# Designing a minibinder against a Dabb family protein

The target is a Dabb family protein from Opitutae, or possibly one domain of it.

Target sequence: MFVHTVLFHLKKDLPNDAIYEFESALNSLKAITVSRSTYIGTVAETKDRPVVRSDYTYNLTILFDDIEGHNQYQVDPLHKAFVAQCSKYWTHIEIIDSD

Starting binder: GVAIFRYQANDAEALERVAEEARRRLGENILYLNVYTANSPKSLAAKLLKPNDAPVFIQVYLAAADEAERELERLFEEAVRRYGATQVDRRRTQ

In silico complex, binder last:
């Protein structure tokens, strides 16, 4: 099992249309067949604690069978299209990879 | 590569009909297709922004091929004429 997590920090003043576009594009990554599971979420309302990361906009978490699946995902045409379409909408991303 | 088509309209049923037709004509070339609005119960964007009388959008990710892209362009040209749809994005990526 290889777990790939990306925290997207979107620009603060994006119009509603850009946010809708981003979410639709993010969901298109679910069509990448090498992944076992894909989960997309926004910050959950939980008790405010210093250890909780709540400053991001979207969480993308993908499960692969192994690192080879992750490497194939990184070069998938849909992944390339997502980056081309959406990279202008974020200030930065943070990546957490585990196995 | 991937061709990306994004259109908006004010009539959700119209865009769902366009989506159904696109899947029927181009299903083997469509990598992903979604019709959406901020008011959708499944939209995470609703948590980020207030819902409004926003237009409905359709977004299609097509395996890049000249004939398939021309076919989808013809379908969307009809949507423009019939439903007042507006092209928001059209691009091809490597």
């Amino acid at each position: 099992m290889f777990v790939h997590t990306v925290l997207f920090h979107l620009k603060k003043d994006l119009p509603n249309d850009a946010i809708y576009e981003f979410e639709s594009a993010l969901n298109s990554l679910k069509a990448i067949t090498v992944s076992r599971s894909t989960y997309i979420g926004t910050v959950a309302e939980t008790k405010d604690r210093p250890v909780v990361r709540s400053d991001y906009t979207y969480n993308l978490t993908i499960l692969f069978d192994d690192i080879e699946g992750h490497n194939q995902y990184q070069v998938d045409p849909l992944h390339k299209a997502f980056v081309a379409q959406c990279s202008k909408y974020w200030t930065h991303i943070e990546i957490i990879d585990s196995d | 590569g991937v061709a990306i088509f994004r259109y908006q309209a004010n009539d959700a049923e119209a865009l769902e009909r366009v989506a159904e037709e696109a899947r029927r004509r181009l299903g083997e070339n469509i990598l992903y297709l979604n019709v959406y609005t901020a008011n959708s119960p499944k939209s995470l964007a609703a948590k980020l922004l207030k819902p409004n009388d926003a237009p409905v959008f359709i977004q299609v990710y097509l395996a890049a091929a000249d004939e398939a892209e021309r076919e989808l362009e013809r379908l969307f040209e009809e949507a423009v004429r019939r439903y007042g749809a507006t092209q928001v994005d059209r691009r091809r990526t490597q």

All structures and outcomes here are computed rather than measured, so real binding may differ.

## Step 1

What does Y32I/A45E, in the binder's second strand and second helix, do to the starting design?

Result: The pair is predicted to diminish binding greatly, and the starting design remains the current lead. Binder Tyr32 originally rests against target Asn27, Ser28 and Ala31, while Ala45 touches target Tyr20 and hydrogen-bonds through its backbone to Glu23. The variant cannot be placed reliably. Losing the ring or bringing an acid near target Glu23 could each be responsible.

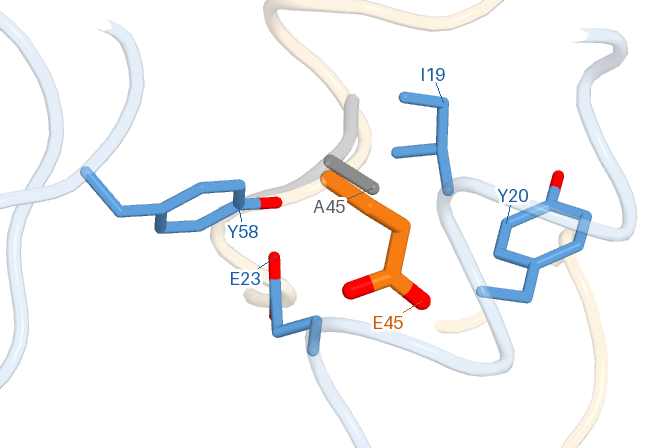
A45E near target Ile19, Tyr20, Glu23 and Tyr58, with the old side chain gray, the new one orange and target residues blue. These views use one predicted model apiece and draw its polar contacts as dashes; the text follows the consensus of the predictions, so the two can differ.

## Step 2

How does R6K, in the first strand, compare with the current lead?

Result: It is a poorer predicted binder and is dropped. Binder Arg6 forms a salt bridge with target Asp17 and lies against Glu21, whereas lysine bridges only to Glu21. A few contacts elsewhere come and go. Since the charge is conserved, arginine's reach and broad guanidinium group may be what matters.

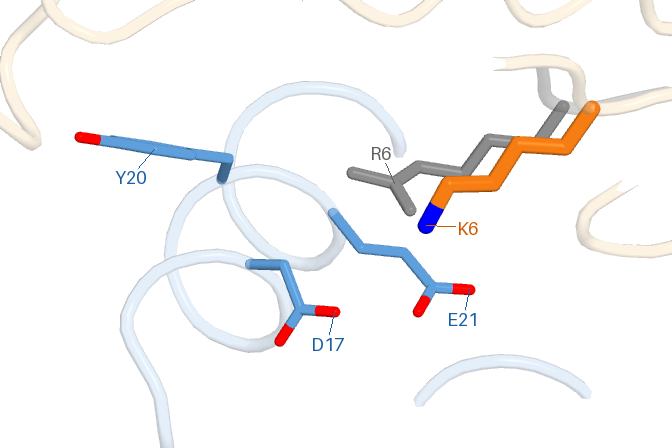
R6K beside target Asp17, Tyr20 and Glu21.

## Step 3

What follows from Y32R/F57I, in the second and third strands?

Result: The variant is far inferior by the score and is set aside. It removes binder Tyr32 from target Asn27, Ser28 and Ala31, and binder Phe57 from target Asp17 and Tyr20. No dependable complex emerges. Both rings plausibly supply useful flat surface, but their effects cannot be separated.

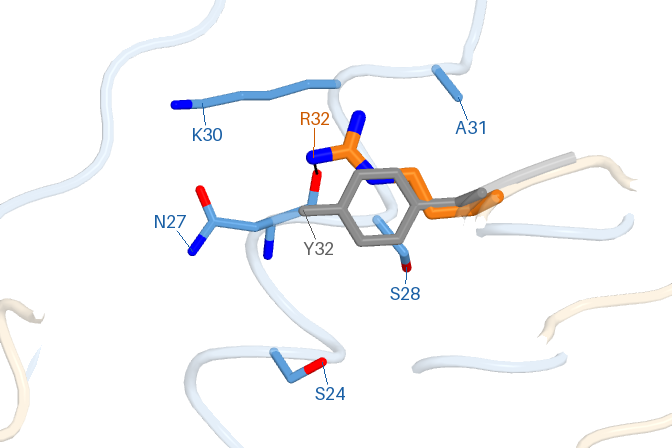
Y32R with target Ser24, Asn27, Ser28, Lys30 and Ala31.

## Step 4

What happens when Q59S shortens a side chain in the third strand?

Result: Predicted binding is essentially unchanged, so the current lead keeps Gln59. Glutamine and serine both hydrogen-bond to target Ser24, which suggests that a smaller polar group can do the same job.

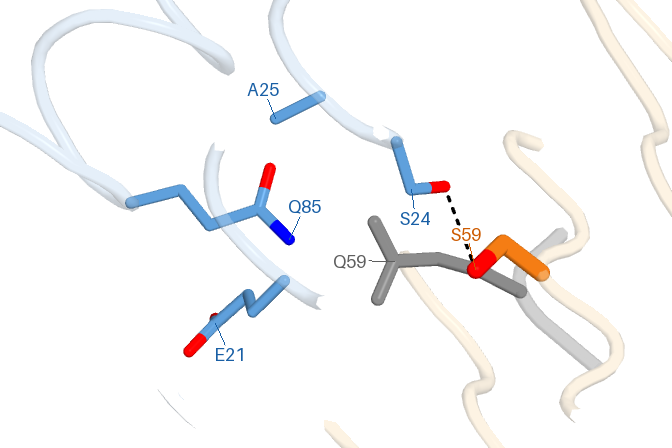
Q59S among target Glu21, Ser24, Ala25 and Gln85.

## Step 5

How does Y61D/T93S, in the third and fourth strands, fare?

Result: This is a much poorer predicted binder, and neither replacement is kept. Binder Tyr61 sits against target Ser28, Leu78 and Gln85, hydrogen-bonding to the last, and binder Thr93 touches target Ala81. The variant's placement is too uncertain to assign contacts. A short, charged aspartate probably cannot span two target helices as tyrosine does, though Ser93 may contribute.

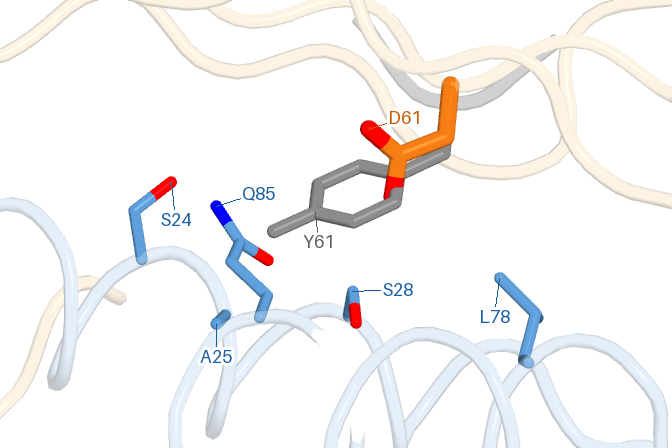
Y61D, with the variant overlaid on the earlier design's pose, near target Ser28, Leu78 and Gln85.

## Step 6

What does the third-strand replacement Y61E do alone?

Result: It is predicted to diminish binding sharply, so Tyr61 stays. Glutamate hydrogen-bonds to target Ser24 and Ser28 but gives up tyrosine's contacts with Leu78 and Gln85. The binder shifts, gaining contacts around target Glu23, Lys30 and Ala31 while its Val2 and Ile4 leave target Pro77, Ala81 and Gln85. The ring appears to anchor the sheet against that helix in a way that new polar bonds cannot replace.

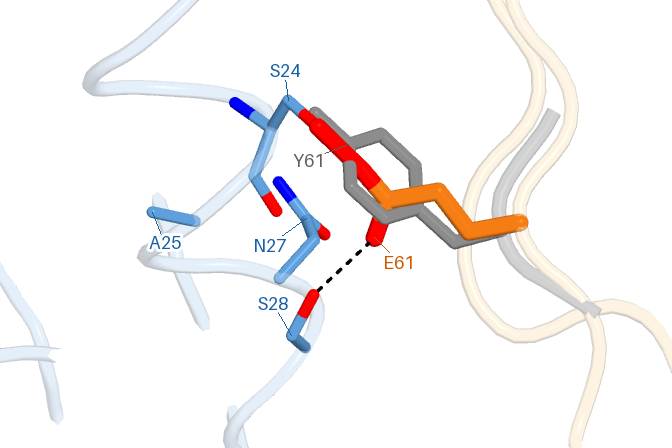
Y61E, with the old binder overlaid on the new pose, near target Ser24, Ala25, Asn27 and Ser28.

## Step 7

What is the effect of R6K/L44A, in the first strand and second helix?

Result: By the score, the pair is far inferior and is discarded. Binder Leu44 normally nestles among target Glu23, Ile40, Gly41 and Tyr58, and binder Arg6 pairs with target Asp17. The variant has no trustworthy docked arrangement. Because R6K alone retains one, trimming leucine to a methyl group likely adds to the damage.

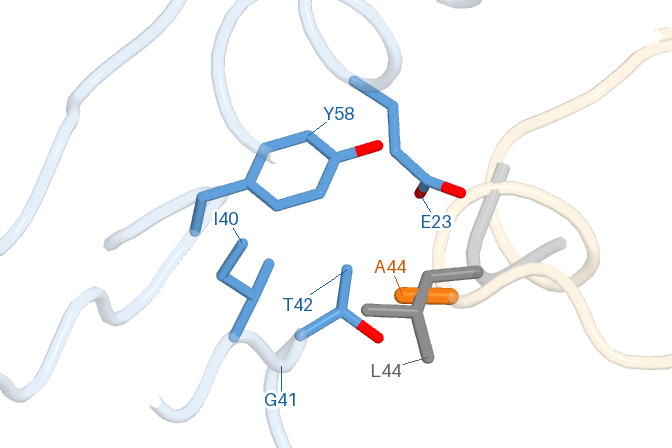
L44A facing target Glu23, Ile40, Gly41, Thr42 and Tyr58.

## Step 8

How does the design respond to N34E/T93V, in the second and fourth strands?

Result: The pair is predicted to boost binding, and this variant becomes the current lead. Binder Asn34 only grazes target Ser24, whereas the longer Glu34 hydrogen-bonds to target Ser24 and Asn27. Binder Val93 keeps threonine's contact with target Ala81 and adds Ala84. A carboxylate suits those hydrogen-bond donors and valine suits the nonpolar alanines, so either or both may help.

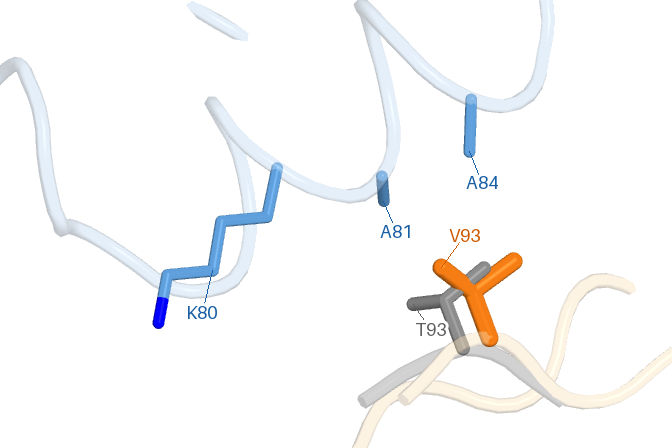
T93V beside target Lys80, Ala81 and Ala84.

## Step 9

What does Q8R, in the first strand, do to this lead?

Result: The two designs are about level by the score, and Gln8 is retained. Glutamine has no lasting contact with the target, while arginine forms a salt bridge with target Asp17. The cost of ordering a flexible side chain and displacing water may offset that attraction.

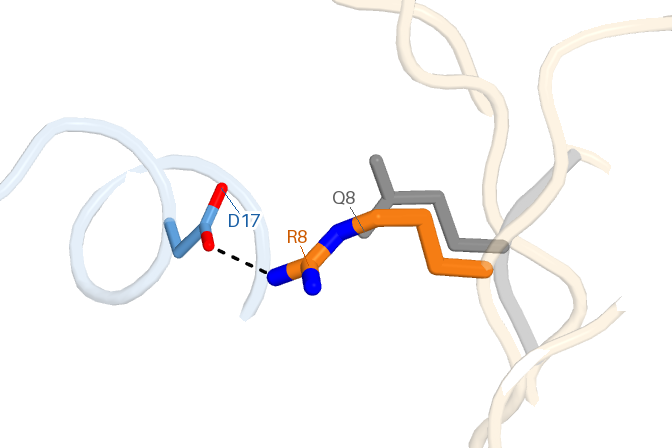
Q8R and target Asp17.

## Step 10

What comes of R6Q/P55R, in the first strand and a loop?

Result: A far poorer predicted binder emerges, leaving the current lead in place. Binder Gln6 touches target Glu21, as Arg6 does in this lead. Binder Arg55 bridges to target Asp17, where proline only brushed target Tyr20. Hydrogen bonds appear elsewhere, but the one from binder Glu34 to target Asn27 disappears. Losing Arg6's charge or proline's rigidity might outweigh the gains.

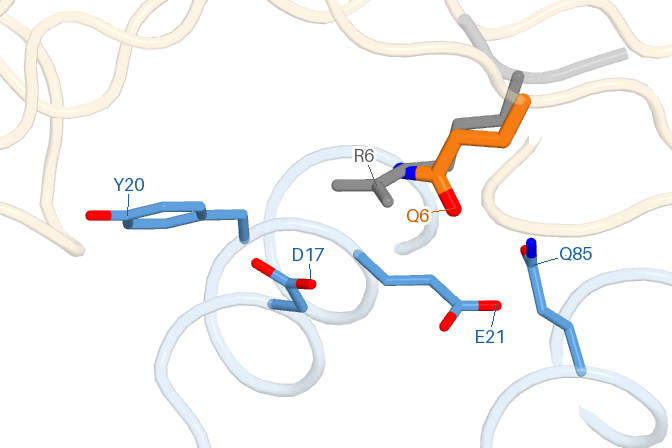
R6Q with target Asp17, Tyr20, Glu21 and Gln85.

## Step 11

How does first-strand R6K behave with Glu34 and Val93 now in the binder?

Result: It is predicted to diminish binding substantially and is not adopted. Binder Arg6 lies against target Glu21, but lysine scarcely reaches that residue or Asp17. Despite some gains elsewhere, binder Glu34 loses its bond to target Asn27, and binder Arg91 loses its salt bridge to target Glu21 and its packing against Gln85. Arg6 may help organize the surrounding polar network.

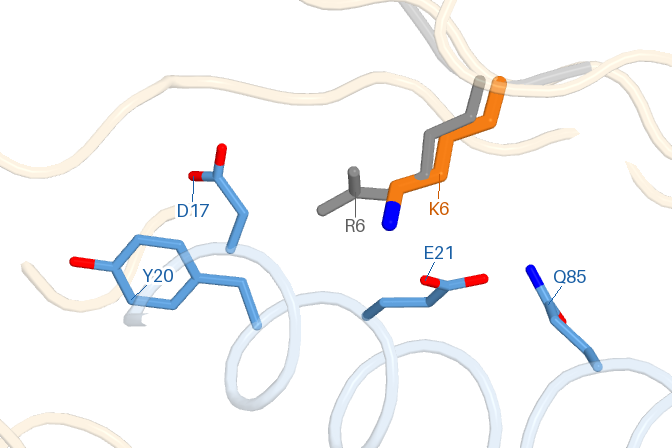
R6K near target Asp17, Tyr20, Glu21 and Gln85.

## Step 12

Where does Y32E/K47R, in the second strand and second helix, leave the design?

Result: It is markedly inferior by the score, and the current lead stands. Binder Tyr32 covers target Asn27, Ser28 and Ala31, while binder Lys47 hydrogen-bonds to target Thr42 and the backbone of Val43. No convincing binding mode is found for the variant. Exchanging a ring for an acid is the more drastic change, but arginine's bulkier tip could also fit poorly.

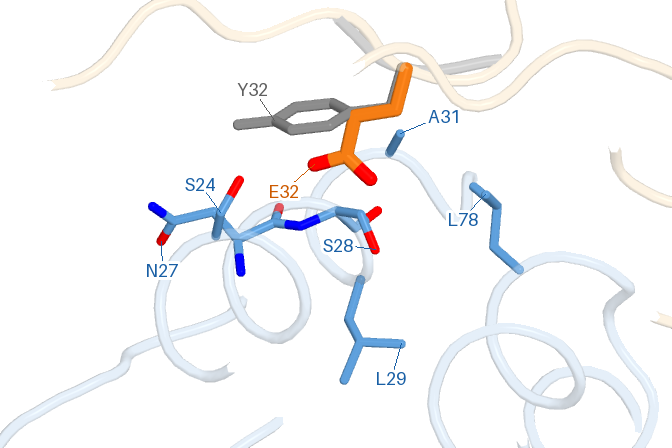
Y32E, with the variant superimposed on the earlier design's pose, near target Asn27, Ser28, Ala31 and Leu78.

## Step 13

What is the effect of Q59N/L75I, in the third strand and third helix?

Result: The variant is a far better predicted binder and becomes the current lead. Binder Asn59 hydrogen-bonds to target Ser24 just as glutamine does, and neither leucine nor isoleucine at binder position 75 steadily touches the target. The contacts do not explain the gain, and neither replacement can be credited alone.

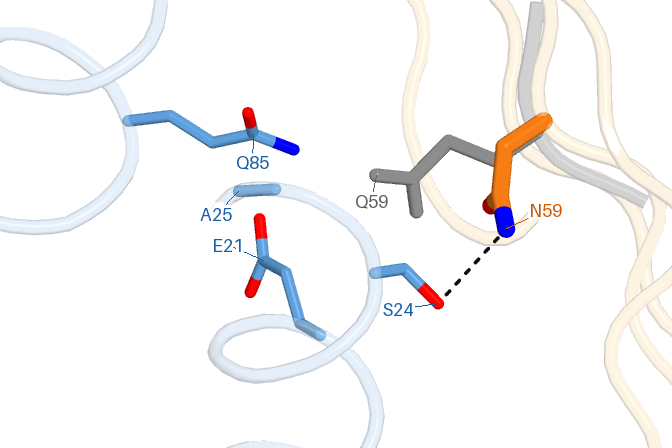
Q59N among target Glu21, Ser24, Ala25 and Gln85.

## Step 14

How does V2L/Y36D, in the first two strands, compare?

Result: Together they are predicted to diminish binding greatly, and both are dropped. Binder Leu2 adds target Leu78 to valine's contacts with Pro77 and Ala81. However, binder Tyr36 rests on target Tyr20 and Glu23, whereas aspartate merely skims Tyr20 and Ser24. Binder Glu34 also loses its bond to target Asn27. Lost aromatic packing, with an acid placed near an acidic helix, seems the likelier cause.

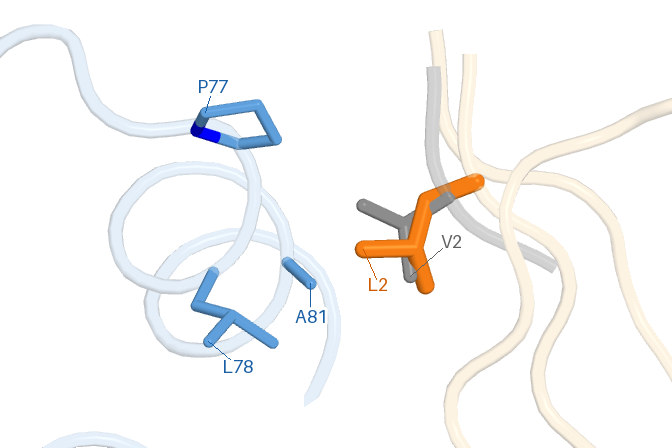
V2L beside target Pro77, Leu78 and Ala81.

## Step 15

What happens with A38L/K47Y, in a loop and the second helix?

Result: This design is far inferior by the score and is not kept. Binder Leu38 touches target Tyr20, as alanine does. Binder Tyr47 finds no stable partner, forfeiting lysine's hydrogen bonds to target Thr42 and Val43, and binder Glu34's bond to target Asn27 also goes. Releasing the target loop is a plausible cause, although crowding by leucine is not excluded.

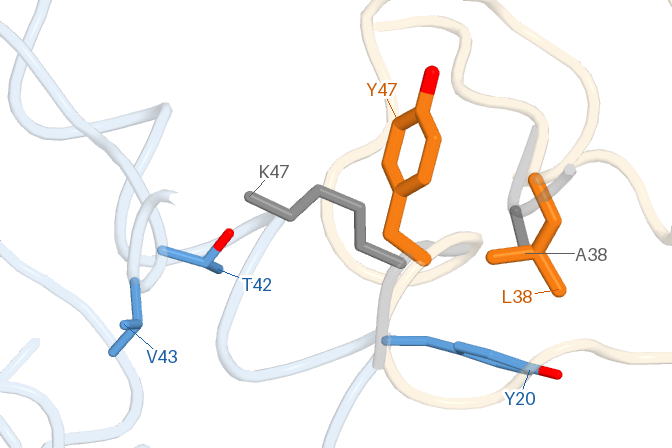
A38L/K47Y with target Tyr20, Thr42 and Val43.

## Step 16

What does the charge reversal R6E do in the first strand?

Result: It makes a much poorer predicted binder, so Arg6 stays. Arginine's contact with target Glu21 gives way to two negative charges close together. Repulsion probably contributes, although the lysine results suggest that shape matters here as well as charge.

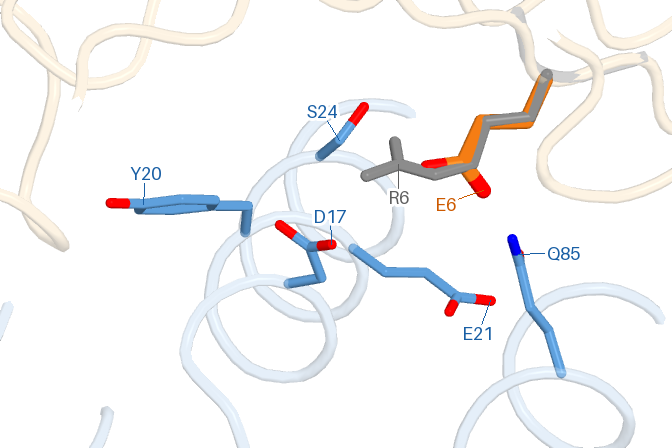
R6E near target Asp17, Tyr20, Glu21, Ser24 and Gln85.

## Step 17

How does Y32S/L44K, in the second strand and second helix, fare?

Result: The combination is predicted to diminish binding steeply and is set aside. Of tyrosine's target partners, binder Ser32 keeps only Ser28. Binder Lys44 preserves the backbone bond to target Glu23 but loses leucine's packing against target Thr42 and Tyr58. New contacts around target Asn16, Asp17 and Ile19 apparently cannot make up for thinner packing at the replaced sites.

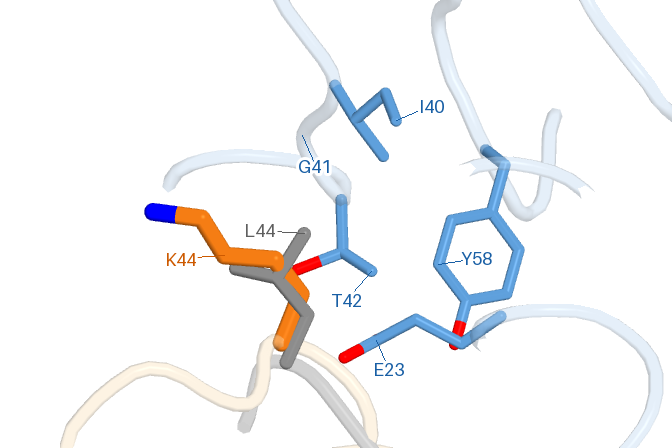
L44K facing target Glu23, Ile40, Gly41, Thr42 and Tyr58.

## Step 18

What does first-strand Q8R do in a binder carrying Asn59 and Ile75?

Result: The variant is superior by the score and becomes the current lead. Binder Arg8 again bridges to target Asp17, where glutamine has no steady contact. This time binder Arg91 also gains a hydrogen bond to the backbone of target Ala84. Since the same salt bridge makes little difference in step 9, its value seems to depend on the rest of the design.

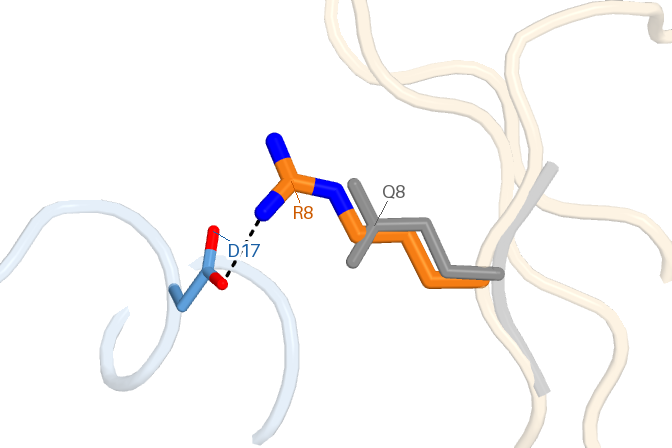
Q8R alongside target Asp17.

## Step 19

What follows from I4M/Y32Q, in the first two strands?

Result: It is a far poorer predicted binder, and the current lead is retained. Binder Met4 adds target Ala81 to isoleucine's contact with Gln85. Binder Gln32 keeps target Ser28 and Ala31 but trades Asn27 for Leu78. Meanwhile, binder Glu34 loses its bonds to target Ser24 and Asn27, and binder Arg91 stops packing against target Gln85. Either replacement could be unsettling these neighbours.

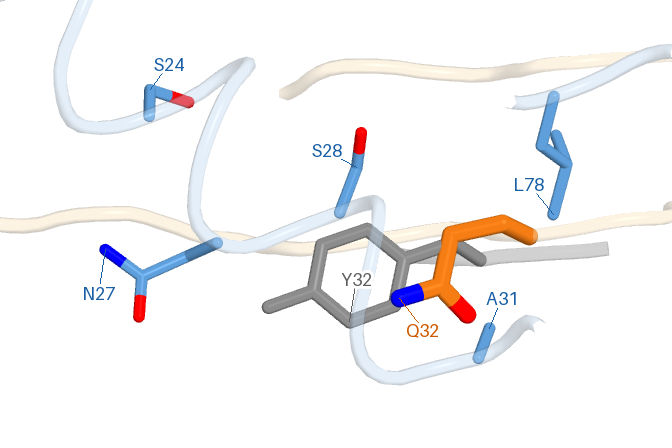
Y32Q with target Ser24, Asn27, Ser28, Ala31 and Leu78.

## What the target wants from a binder

The best design carries Q8R/N34E/Q59N/L75I/T93V. It is a far better predicted binder than the start, with a confidently modelled interface.

Final sequence: GVAIFRYRANDAEALERVAEEARRRLGENILYLEVYTANSPKSLAAKLLKPNDAPVFINVYLAAADEAERELERIFEEAVRRYGATQVDRRRVQ

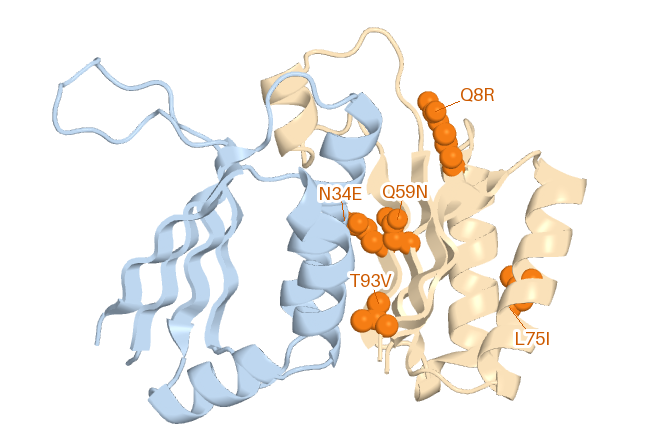
The whole final complex, with the target pale blue, the binder pale orange and side chains that differ from the start as orange spheres.

The predictions favor aromatic side chains against the target's helices. Binder Tyr61, spanning target Ser28, Leu78 and Gln85, has the most direct support. Binder Tyr32 covers target Asn27, Ser28 and Ala31, and binder Tyr36 and Phe57 meet target Tyr20, though these are only replaced in pairs. Similar paired evidence favors nonpolar Leu44 on the binder against target Ile40 and Tyr58, and a lysine donor at binder position 47 for target Thr42 and Val43.

For the polar surface, they favor arginines at binder positions 6 and 8, facing target Glu21 and Asp17, and hydrogen-bonding groups at binder positions 34 and 59, around target Ser24. On the binder, Glu34 is supported together with nonpolar Val93, and Asn59 together with Ile75.

They disfavor acids at binder positions 6 and 61, and even lysine in place of Arg6. Variants that remove interface rings or replace binder Leu44 or Lys47 also fare poorly, even when they gain contacts elsewhere.